# Residue replacements in an antibody against a DUF3037 protein

The target is a DUF3037 domain-containing protein from Bacteroidales.

Target sequence: MQGKHLYEYAVIRLVPKVEREEFFNVGVILFSKKANFIKSVCLVNEEKLKLYVSEVDRELVFAHLDVFNKICSGSKDGGPIAQLDVPERFRWLTAVRSSCIQTSRPHAGFSDDLDRTLERLFKELVL

Starting antibody Fv, numbered sequentially along each chain: VH: QITLKESGPTLVKPTQTLTLTCTFSGFDLFFFNERASWIRQPPGKALEWLASINLRGTKYYNPSLKSRLTVTKDTSKNQVVLTMTNMDPVDTATYYCARDFNNYLDYWGQGTLVTVSS VL: DIQMTQSPSSLSTSVGDRVTITCRASQDVRYWLAWYQQKPGKAPKLLIYDASHRYSGVASRFSGSGSGTDFTFTISSLQPEDVATYFCQQSYSDPGTFGQGTKLEIK

Backbone model:
Amino acid sequence: MQGKHLYEYAVIRLVPKVEREEFFNVGVILFSKKANFIKSVCLVNEEKLKLYVSEVDRELVFAHLDVFNKICSGSKDGGPIAQLDVPERFRWLTAVRSSCIQTSRPHAGFSDDLDRTLERLFKELVL
Amino acid sequence: QITLKESGPTLVKPTQTLTLTCTFSGFDLFFFNERASWIRQPPGKALEWLASINLRGTKYYNPSLKSRLTVTKDTSKNQVVLTMTNMDPVDTATYYCARDFNNYLDYWGQGTLVTVSS
Amino acid sequence: DIQMTQSPSSLSTSVGDRVTITCRASQDVRYWLAWYQQKPGKAPKLLIYDASHRYSGVASRFSGSGSGTDFTFTISSLQPEDVATYFCQQSYSDPGTFGQGTKLEIK
């Protein structure tokens, strides 16, 4: 058995207007330093998004989320940040910022199957 | 549960257009950061990626085959459709649809053998 | 296109043996490499992604390593059910390309 991996996760949030401090969850990012693991799963609930159309541009939301996921996966098209090591990409993605796509603070846990843990967290926190 | 199934003709004549449909089951298939992908495998040969489409409708094509391929989706039917023009006997292959999550193919359909002959 | 070359093209070995298959990319693909298992008449099955990460539900005897251009796939102790063809795939640059496959048989 590979033993348990220490991981950190954060909830990915859509923040229609930063000043209101309102948000809803659109994904989960999960990171494990020892496993050199970083992965995100995202889904935007369009019915919830419709409630905020007067405060946030839909295309801007999807553009920011696209960049977020490219950096997370380390995509060739994700710019200089996507080329950094896994821990630095996670720290950058979970840093506090003024954007319509933000995250919660990271939360720690242990897992013997990181992909399964990510799927469970997504179902519990986003769906 | 995530499942994928390919449907369409199993025999096509040279020069004809092939149309294949992939039907998805399960809500996870169109996450923002995933694609539906079409891959083929000629008998005894390597797999070859053909085309992909994501939730937002962005289309990706193998450059060597781009002029012959069209990929579309029908969200009301949970379907992705591949069209390949001007079929030739060398295009005889098993055609698969698959979920492409972060550029890895983690769920595959059973595949459908398409034979191109006179 | 990035060319993926697998070695060996086929091999035959005994239950319990350690199996090693290599994959070489014509250009640097960093760690963007996957390994698939395909049994006769069936679709491929993802085993390893990002060079070394076992996919959920995959047995611990399967492992992968490497980065850049040279990658290794290992079965630590061959089981009868592991008879299949194994493929690598790079996904760093479009089009994502596959190795030609390694056919694994039991003596």

All structures and outcomes here are computed predictions, and none is an experimental measurement.

## Heavy-chain p.Phe30Ile + p.Arg56Met

Phe30 in CDR-H1 grazes target Leu43, while Arg56 in CDR-H2 forms a salt bridge with target Glu59 and leans on Phe62. What happens when both are replaced?

Prediction: The variant comes out far behind the starting design, with no reliable binding pose. Losing arginine's charge may contribute, but the replacements cannot be separated.

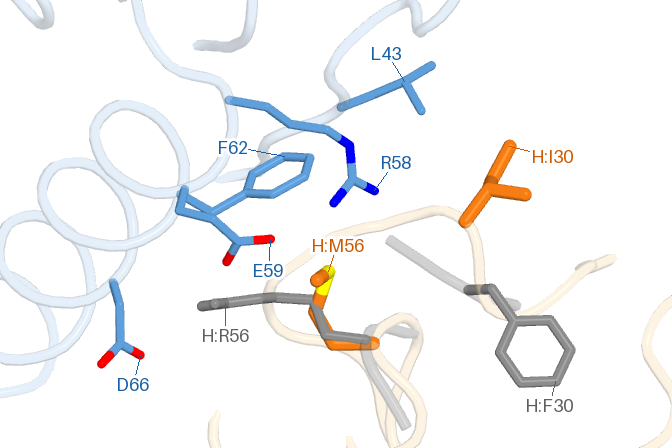
Heavy-chain p.Phe30Ile + p.Arg56Met, with old side chains gray, new ones orange, and target residues including Leu43, Glu59 and Phe62 blue. In every panel, a dashed line is a polar contact in that particular model; the text goes by what most predictions agree on, which may be fewer bonds.

## Heavy-chain p.Phe31Asn + light-chain p.Val29Ile + p.Gly96Trp

Heavy-chain Phe31 rests against target Val41 and Phe122. Light-chain Val29 and Gly96, in CDR-L1 and CDR-L3, make no lasting target contact. How does this combination fare?

Prediction: It is predicted to bind worse, and its placement is uncertain. Polar asparagine probably suits the hydrophobic patch poorly, though the larger light-chain residues could also disturb their loops.

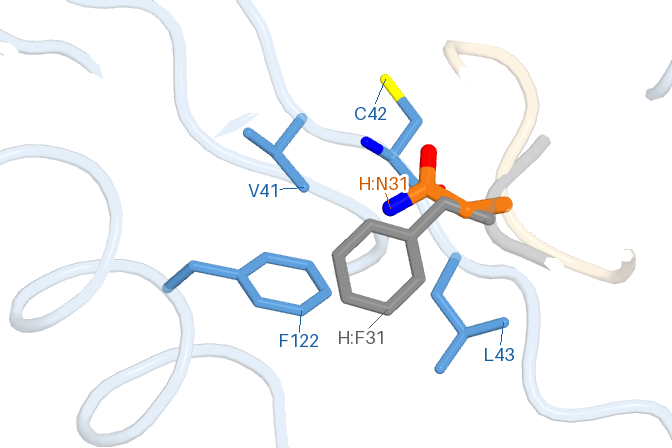
Heavy-chain p.Phe31Asn beside target Val41 and Phe122.

## Light-chain p.Tyr49Leu + p.His53Gln

Framework Tyr49 lies against target Asp115 and hydrogen-bonds to it. His53 in CDR-L2 bonds to the backbone of target Ala35 and Asn36 and touches Phe37. What follows from exchanging both rings?

Prediction: The computed effect is strongly negative, leaving no dependable pose. Leucine cannot supply tyrosine's hydrogen bond, and glutamine may fit less well against Phe37.

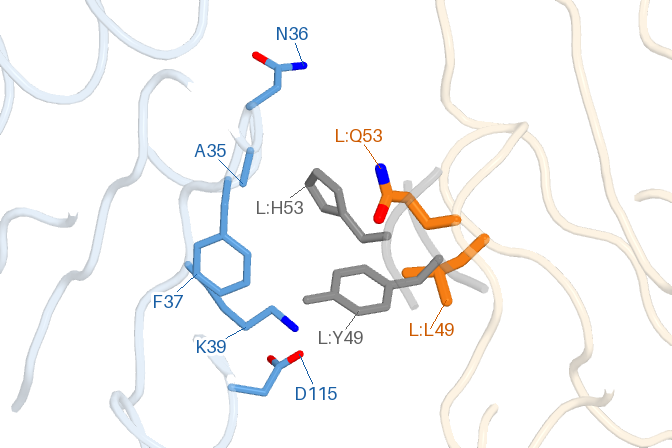
Light-chain p.Tyr49Leu + p.His53Gln near target Asn36, Phe37 and Asp115.

## Light-chain p.Arg30His + p.Tyr31Phe + p.Tyr49His

In CDR-L1, Arg30 hydrogen-bonds to target Gln83 and the Gly74 backbone, close to the like-charged Arg89. Light-chain Tyr31 bonds to that arginine, and Tyr49 to target Asp115. Do these replacements help or hurt?

Prediction: They are predicted to be very harmful, and the new contacts cannot be trusted. Removing the tyrosine hydroxyls and arginine's reach plausibly costs hydrogen bonds.

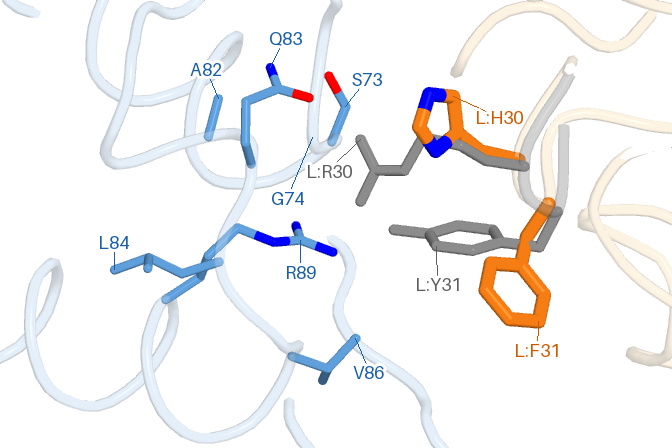
Light-chain p.Arg30His + p.Tyr31Phe, overlaid on the earlier design's pose, near target Gly74, Gln83 and Arg89.

## Heavy-chain p.Phe32Arg + p.Phe101Asp

Phe32 in CDR-H1 pairs backbone to backbone with target Cys42 and nestles among Cys42 and the helical Phe62, Leu65 and Asp66. Phe101 in CDR-H3 contacts target Lys39 and Val41. What does introducing charges do?

Prediction: The variant is computed to be highly unfavorable, with no settled pose. Burying charges against largely nonpolar surfaces is a likely cause.

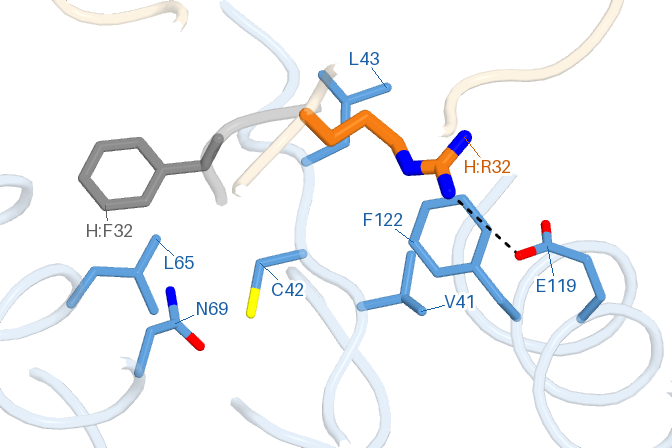
Heavy-chain p.Phe32Arg with target Cys42, Leu65 and Phe122.

## Heavy-chain p.Phe32Val + p.Arg56Asp

Both original residues touch target Phe62, and Arg56 also pairs with target Glu59. How do a smaller hydrophobic residue and a reversed charge compare?

Prediction: Binding is expected to be much worse, and no convincing arrangement emerges. Aspartate may be repelled by target Glu59 and Asp66, while valine may leave a gap.

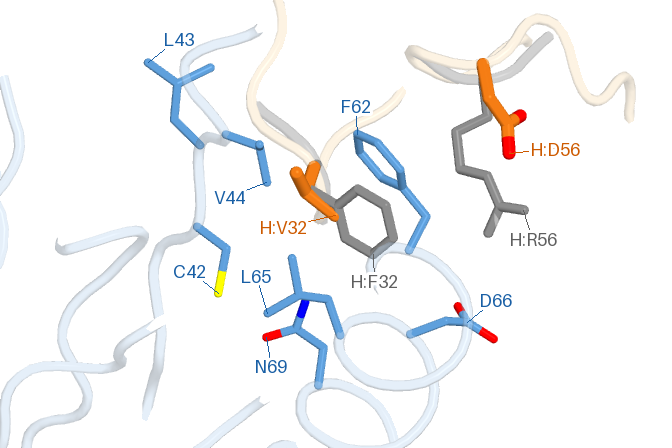
Heavy-chain p.Phe32Val + p.Arg56Asp near target Phe62, Leu65 and Asp66.

## Heavy-chain p.Arg56Asn

What if only Arg56, with its contacts to target Glu59 and Phe62, gives way to a short, neutral amide?

Prediction: The variant comes out behind, so the starting design remains the running best. Asn56 holds no lasting contact, and light-chain His53 loses its bond to the target Asn36 backbone. Arginine's length and charge appear useful beside this acidic surface.

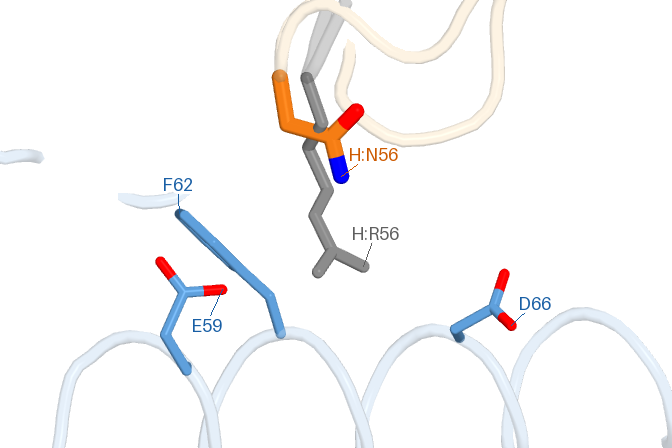
Heavy-chain p.Arg56Asn with target Glu59, Phe62 and Asp66.

## Heavy-chain p.Phe32Tyr + p.Asn33His + light-chain p.Arg54His

Heavy-chain Phe32 sits between target Cys42 and the Phe62 helix. Its neighbor Asn33 hydrogen-bonds to the backbone of target Ser40 and Cys42 and touches Asn69. Light-chain Arg54 in CDR-L2 only brushes target Asp115. What do polar rings bring here?

Prediction: Their predicted effect is strongly negative, and the pose is unresolved. Histidine may not reproduce asparagine's bonds to the strand, and tyrosine's hydroxyl may crowd the pocket.

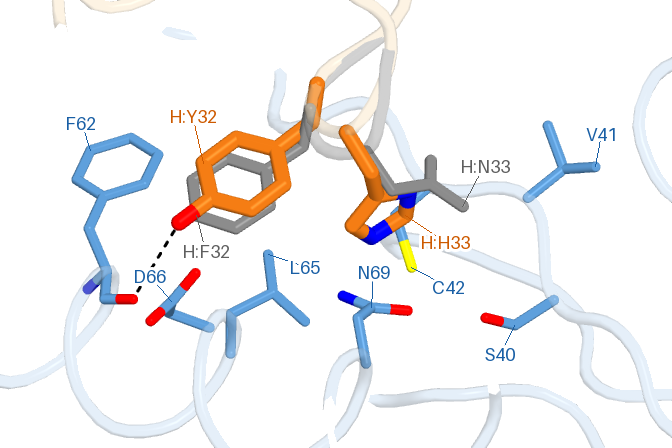
Heavy-chain p.Phe32Tyr + p.Asn33His near target Ser40, Cys42, Phe62 and Asn69.

## Heavy-chain p.Phe31Leu + light-chain p.Trp32Phe

Heavy-chain Phe31 covers target Val41 and Phe122, while light-chain Trp32 in CDR-L1 lies along target Ser73, Gly74 and Ser75. How do smaller hydrophobic residues perform?

Prediction: The pair comes out ahead and becomes the running best. Leu31 keeps the same partners, light-chain Phe32 contacts just Gly74, and heavy-chain Arg56 switches its salt bridge from target Glu59 to Asp66. Less bulk may let the antibody settle better, though neither replacement can be credited alone.

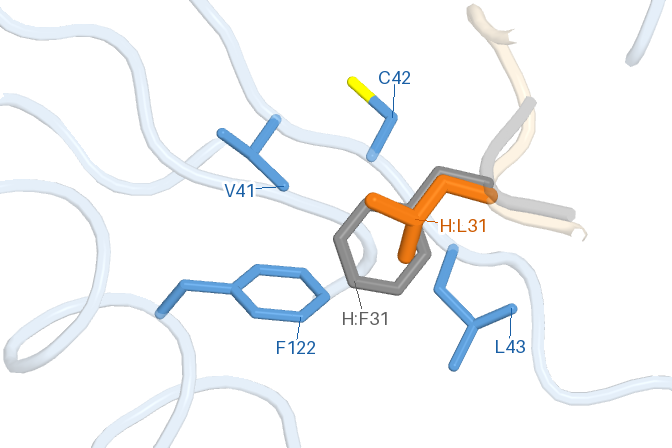
Heavy-chain p.Phe31Leu beside target Val41 and Phe122.

## Heavy-chain p.Phe32Ile + p.Phe101Leu + light-chain p.Tyr31His

Heavy-chain Phe32 occupies the pocket by target Cys42, and Phe101 meets target Lys39 and Val41. Light-chain Tyr31 now bonds to target Arg89 and the Ser73 backbone. What does trimming all three do?

Prediction: The combination is predicted to be harmless but brings no clear gain, and is not kept. Ile32 retains the pocket contacts except Asp66, Leu101 disengages, and His31 keeps only the Ser73 bond. Heavy-chain Arg56 returns to target Glu59. Gains and losses may cancel.

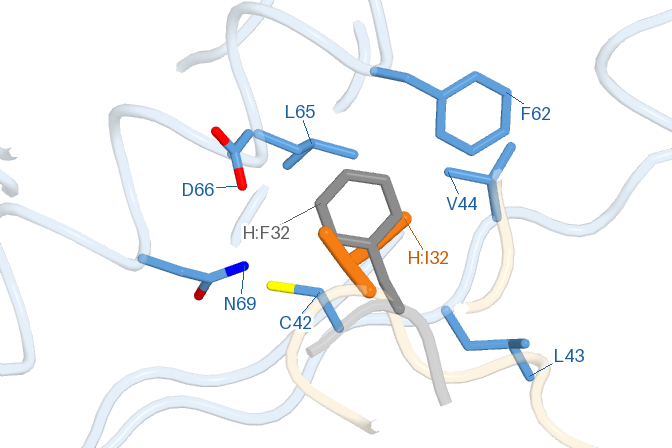
Heavy-chain p.Phe32Ile among target Cys42, Phe62 and Leu65.

## Heavy-chain p.Tyr104Leu + light-chain p.Arg54Lys

Heavy-chain Tyr104 in CDR-H3 has no persistent target partner, and light-chain Arg54 skims target Asp115. Does replacing them matter?

Prediction: The variant comes out about level with the running best, which stays. Neither new residue engages the target, probably explaining the tolerance. Hydrogen bonds appear from heavy-chain Asn33 to target Asn69 and from light-chain Tyr92 to target Gln83, without evident benefit.

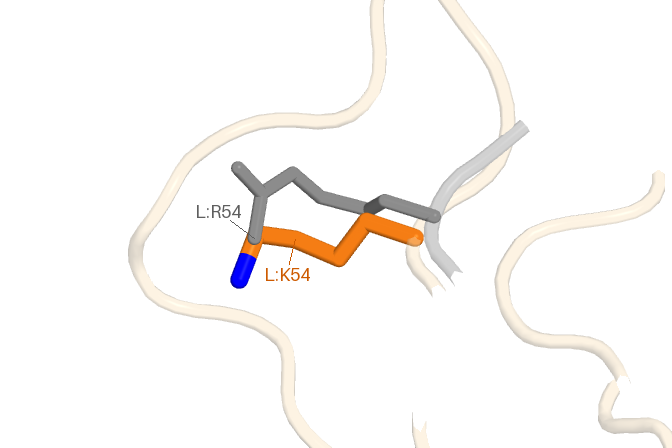
Light-chain p.Arg54Lys, with no target residue near enough to show.

## Heavy-chain p.Phe32Arg + light-chain p.Tyr92Trp

Heavy-chain Phe32 presses against target Cys42, Phe62, Leu65 and Asp66, and light-chain Tyr92 in CDR-L3 against target Lys76. What comes of a charge at one site and a larger ring at the other?

Prediction: The variant is predicted to bind far worse and cannot be placed reliably. Both variants with heavy-chain Arg32 fare badly, suggesting that the pocket disfavors it, although neither isolates it.

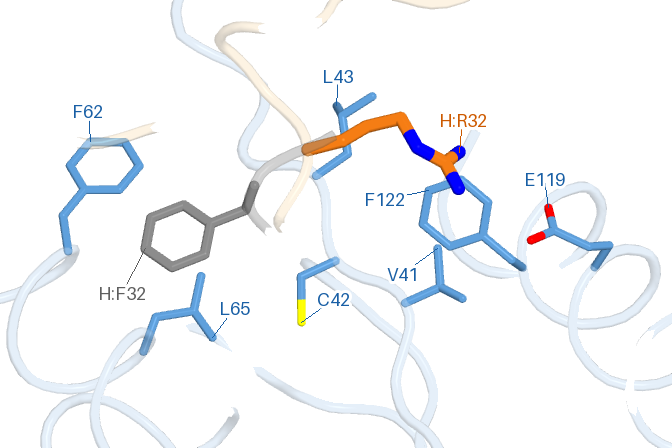
Heavy-chain p.Phe32Arg near target Cys42, Phe62 and Leu65.

## Light-chain p.Tyr31Asn + p.His53Glu + p.Arg54Glu

Tyr31 bonds to target Ser73 and Arg89, His53 engages target Asn36 and Phe37, and Arg54 lies at the edge of target Asp115. How does an amide in CDR-L1 with a more acidic CDR-L2 fare?

Prediction: This is computed to be very unfavorable. None of the new residues holds the target. Heavy-chain Phe101 also leaves target Lys39, and light-chain Ser56 loses its bond to target Asp113. New bonds from light-chain Arg30 and Tyr92 to target Ala82 and Gln83 do not compensate. Repulsion from Asp113 and Asp115 may displace CDR-L2.

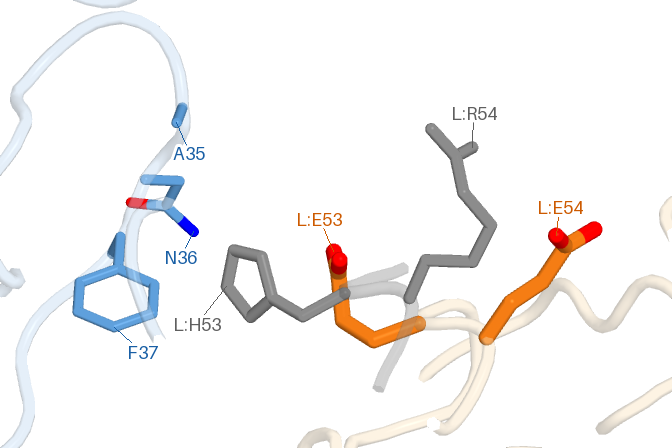
Light-chain p.His53Glu + p.Arg54Glu near target Ala35, Asn36 and Phe37.

## Light-chain p.Arg30Tyr

Arg30 hydrogen-bonds to target Gln83 and the Gly74 backbone. What does tyrosine do in its place?

Prediction: The variant falls far behind. Tyr30 makes no stable contact, although light-chain Ser93 gains a bond to target Lys76. A rigid ring probably cannot follow arginine's flexible path to the target.

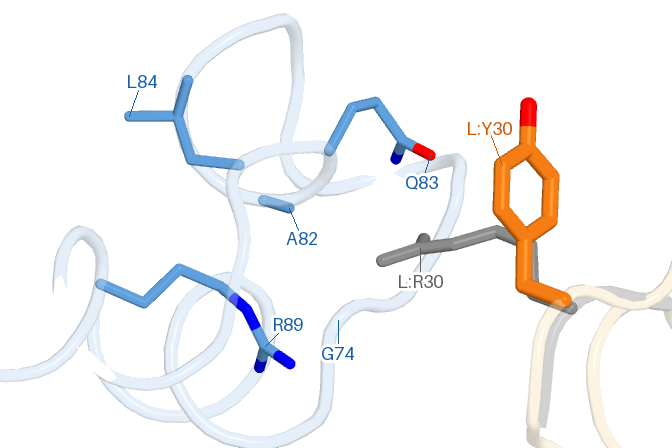
Light-chain p.Arg30Tyr with target Gly74, Gln83 and Arg89.

## Heavy-chain p.Phe32Ile + p.Leu55Ser + light-chain p.Tyr31His

Heavy-chain Phe32 fills the pocket by target Cys42, Leu55 in CDR-H2 has no regular target contact, and light-chain Tyr31 bonds to target Ser73 and Arg89. How does this set compare with the running best?

Prediction: It is predicted to be helpful, and all three replacements carry forward. Ile32 keeps the backbone bond and packing with Cys42, Phe62 and Leu65. His31 bonds to Ser73, and Ser55 stays off the target. The earlier, neutral variant with Ile32 and His31 lacked heavy-chain Phe101, so keeping that ring or adding Ser55 may make the difference. The contacts do not settle which.

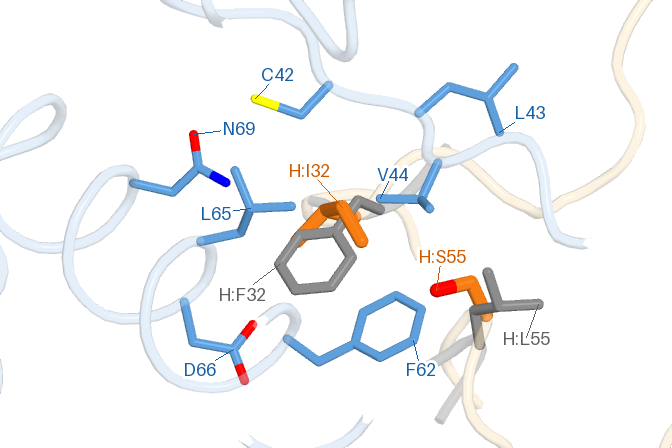
Heavy-chain p.Phe32Ile + p.Leu55Ser with target Cys42, Phe62 and Leu65.

## Light-chain p.Phe32Thr

Light-chain Phe32 rests on Gly74 in a target loop. What is the effect of a small, polar residue there?

Prediction: The variant is predicted to bind better and becomes the running best. Thr32 only grazes target Ser73 and Gly74, and light-chain Arg30 loses its Gly74 bond. However, heavy-chain Asn33 and Asn103 gain bonds to target Ser40 and Ser73, respectively, and light-chain Tyr92 reaches target Ser75. Removing the ring seems to let surrounding loops approach.

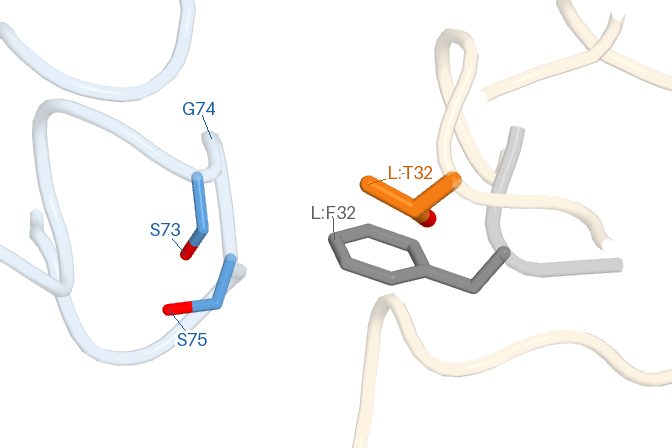
Light-chain p.Phe32Thr beside target Ser73, Gly74 and Ser75.

## Heavy-chain p.Asn33Thr + light-chain p.Tyr49Arg

Heavy-chain Asn33 now hydrogen-bonds to target Ser40, Cys42 and Asn69, while light-chain Tyr49 touches and bonds to target Asp115. How do threonine and arginine compare?

Prediction: The computed effect is large and negative, so the running best stands. Thr33 touches Asn69 but loses the hydrogen bonds. Arg49 forms a salt bridge with Asp115 yet sits near the positive target Lys39. Lost bonds and repulsion probably outweigh the bridge.

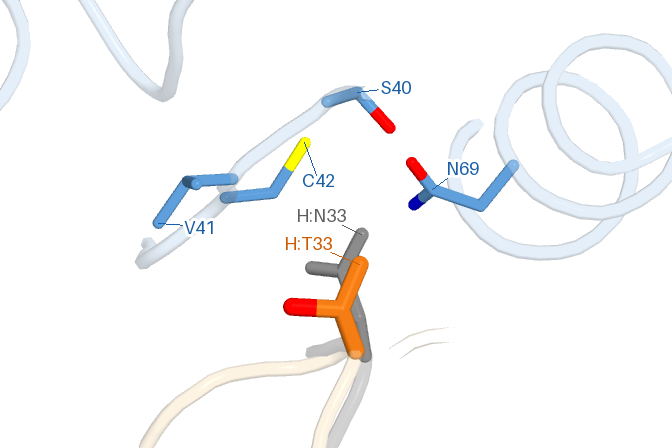
Heavy-chain p.Asn33Thr with target Ser40, Cys42 and Asn69.

## The final design and what the predictions favor

The overall best carries heavy-chain p.Phe31Leu + p.Phe32Ile + p.Leu55Ser and light-chain p.Tyr31His + p.Trp32Thr. It comes out far ahead of the start in the prediction.

Final sequence: VH: QITLKESGPTLVKPTQTLTLTCTFSGFDLFLINERASWIRQPPGKALEWLASINSRGTKYYNPSLKSRLTVTKDTSKNQVVLTMTNMDPVDTATYYCARDFNNYLDYWGQGTLVTVSS VL: DIQMTQSPSSLSTSVGDRVTITCRASQDVRHTLAWYQQKPGKAPKLLIYDASHRYSGVASRFSGSGSGTDFTFTISSLQPEDVATYFCQQSYSDPGTFGQGTKLEIK

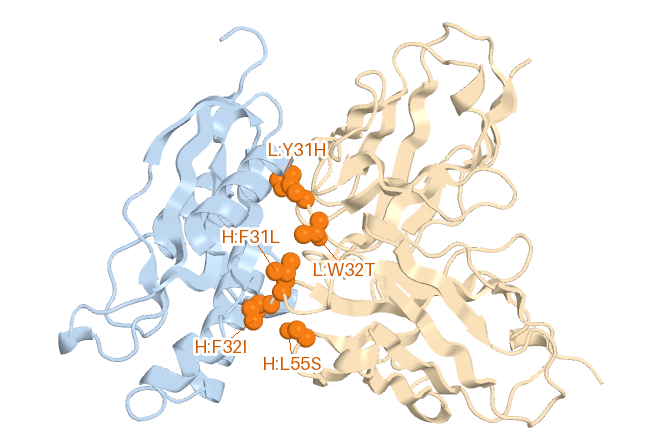
The final complex, with the target pale blue, the antibody pale orange and side chains changed from the start as orange spheres.

On the heavy chain, the predictions favor hydrophobic residues at 31 and 32: leucine against target Val41 and Phe122, and isoleucine against target Cys42, Phe62 and Leu65. They also favor keeping Asn33 to hydrogen-bond with the target strand, and the long, positive Arg56 near target Glu59 or Asp66. Phe101 adds packing, though its own contribution is not isolated.

On the light chain, they favor Arg30 reaching target Gln83, small threonine at 32, Tyr49 at target Asp115, and His53 at target Asn36 and Phe37. Tyr92 rounds out the interface along target Ser75, Lys76 and Gln83.

The clearest replacements to avoid are heavy-chain p.Arg56Asn and light-chain p.Arg30Tyr, each predicted to be harmful alone. Combined replacements also argue, less directly, against polar or charged residues at heavy-chain 31 and 32, an acidic CDR-L2, and giving up heavy-chain Asn33 or light-chain Tyr49.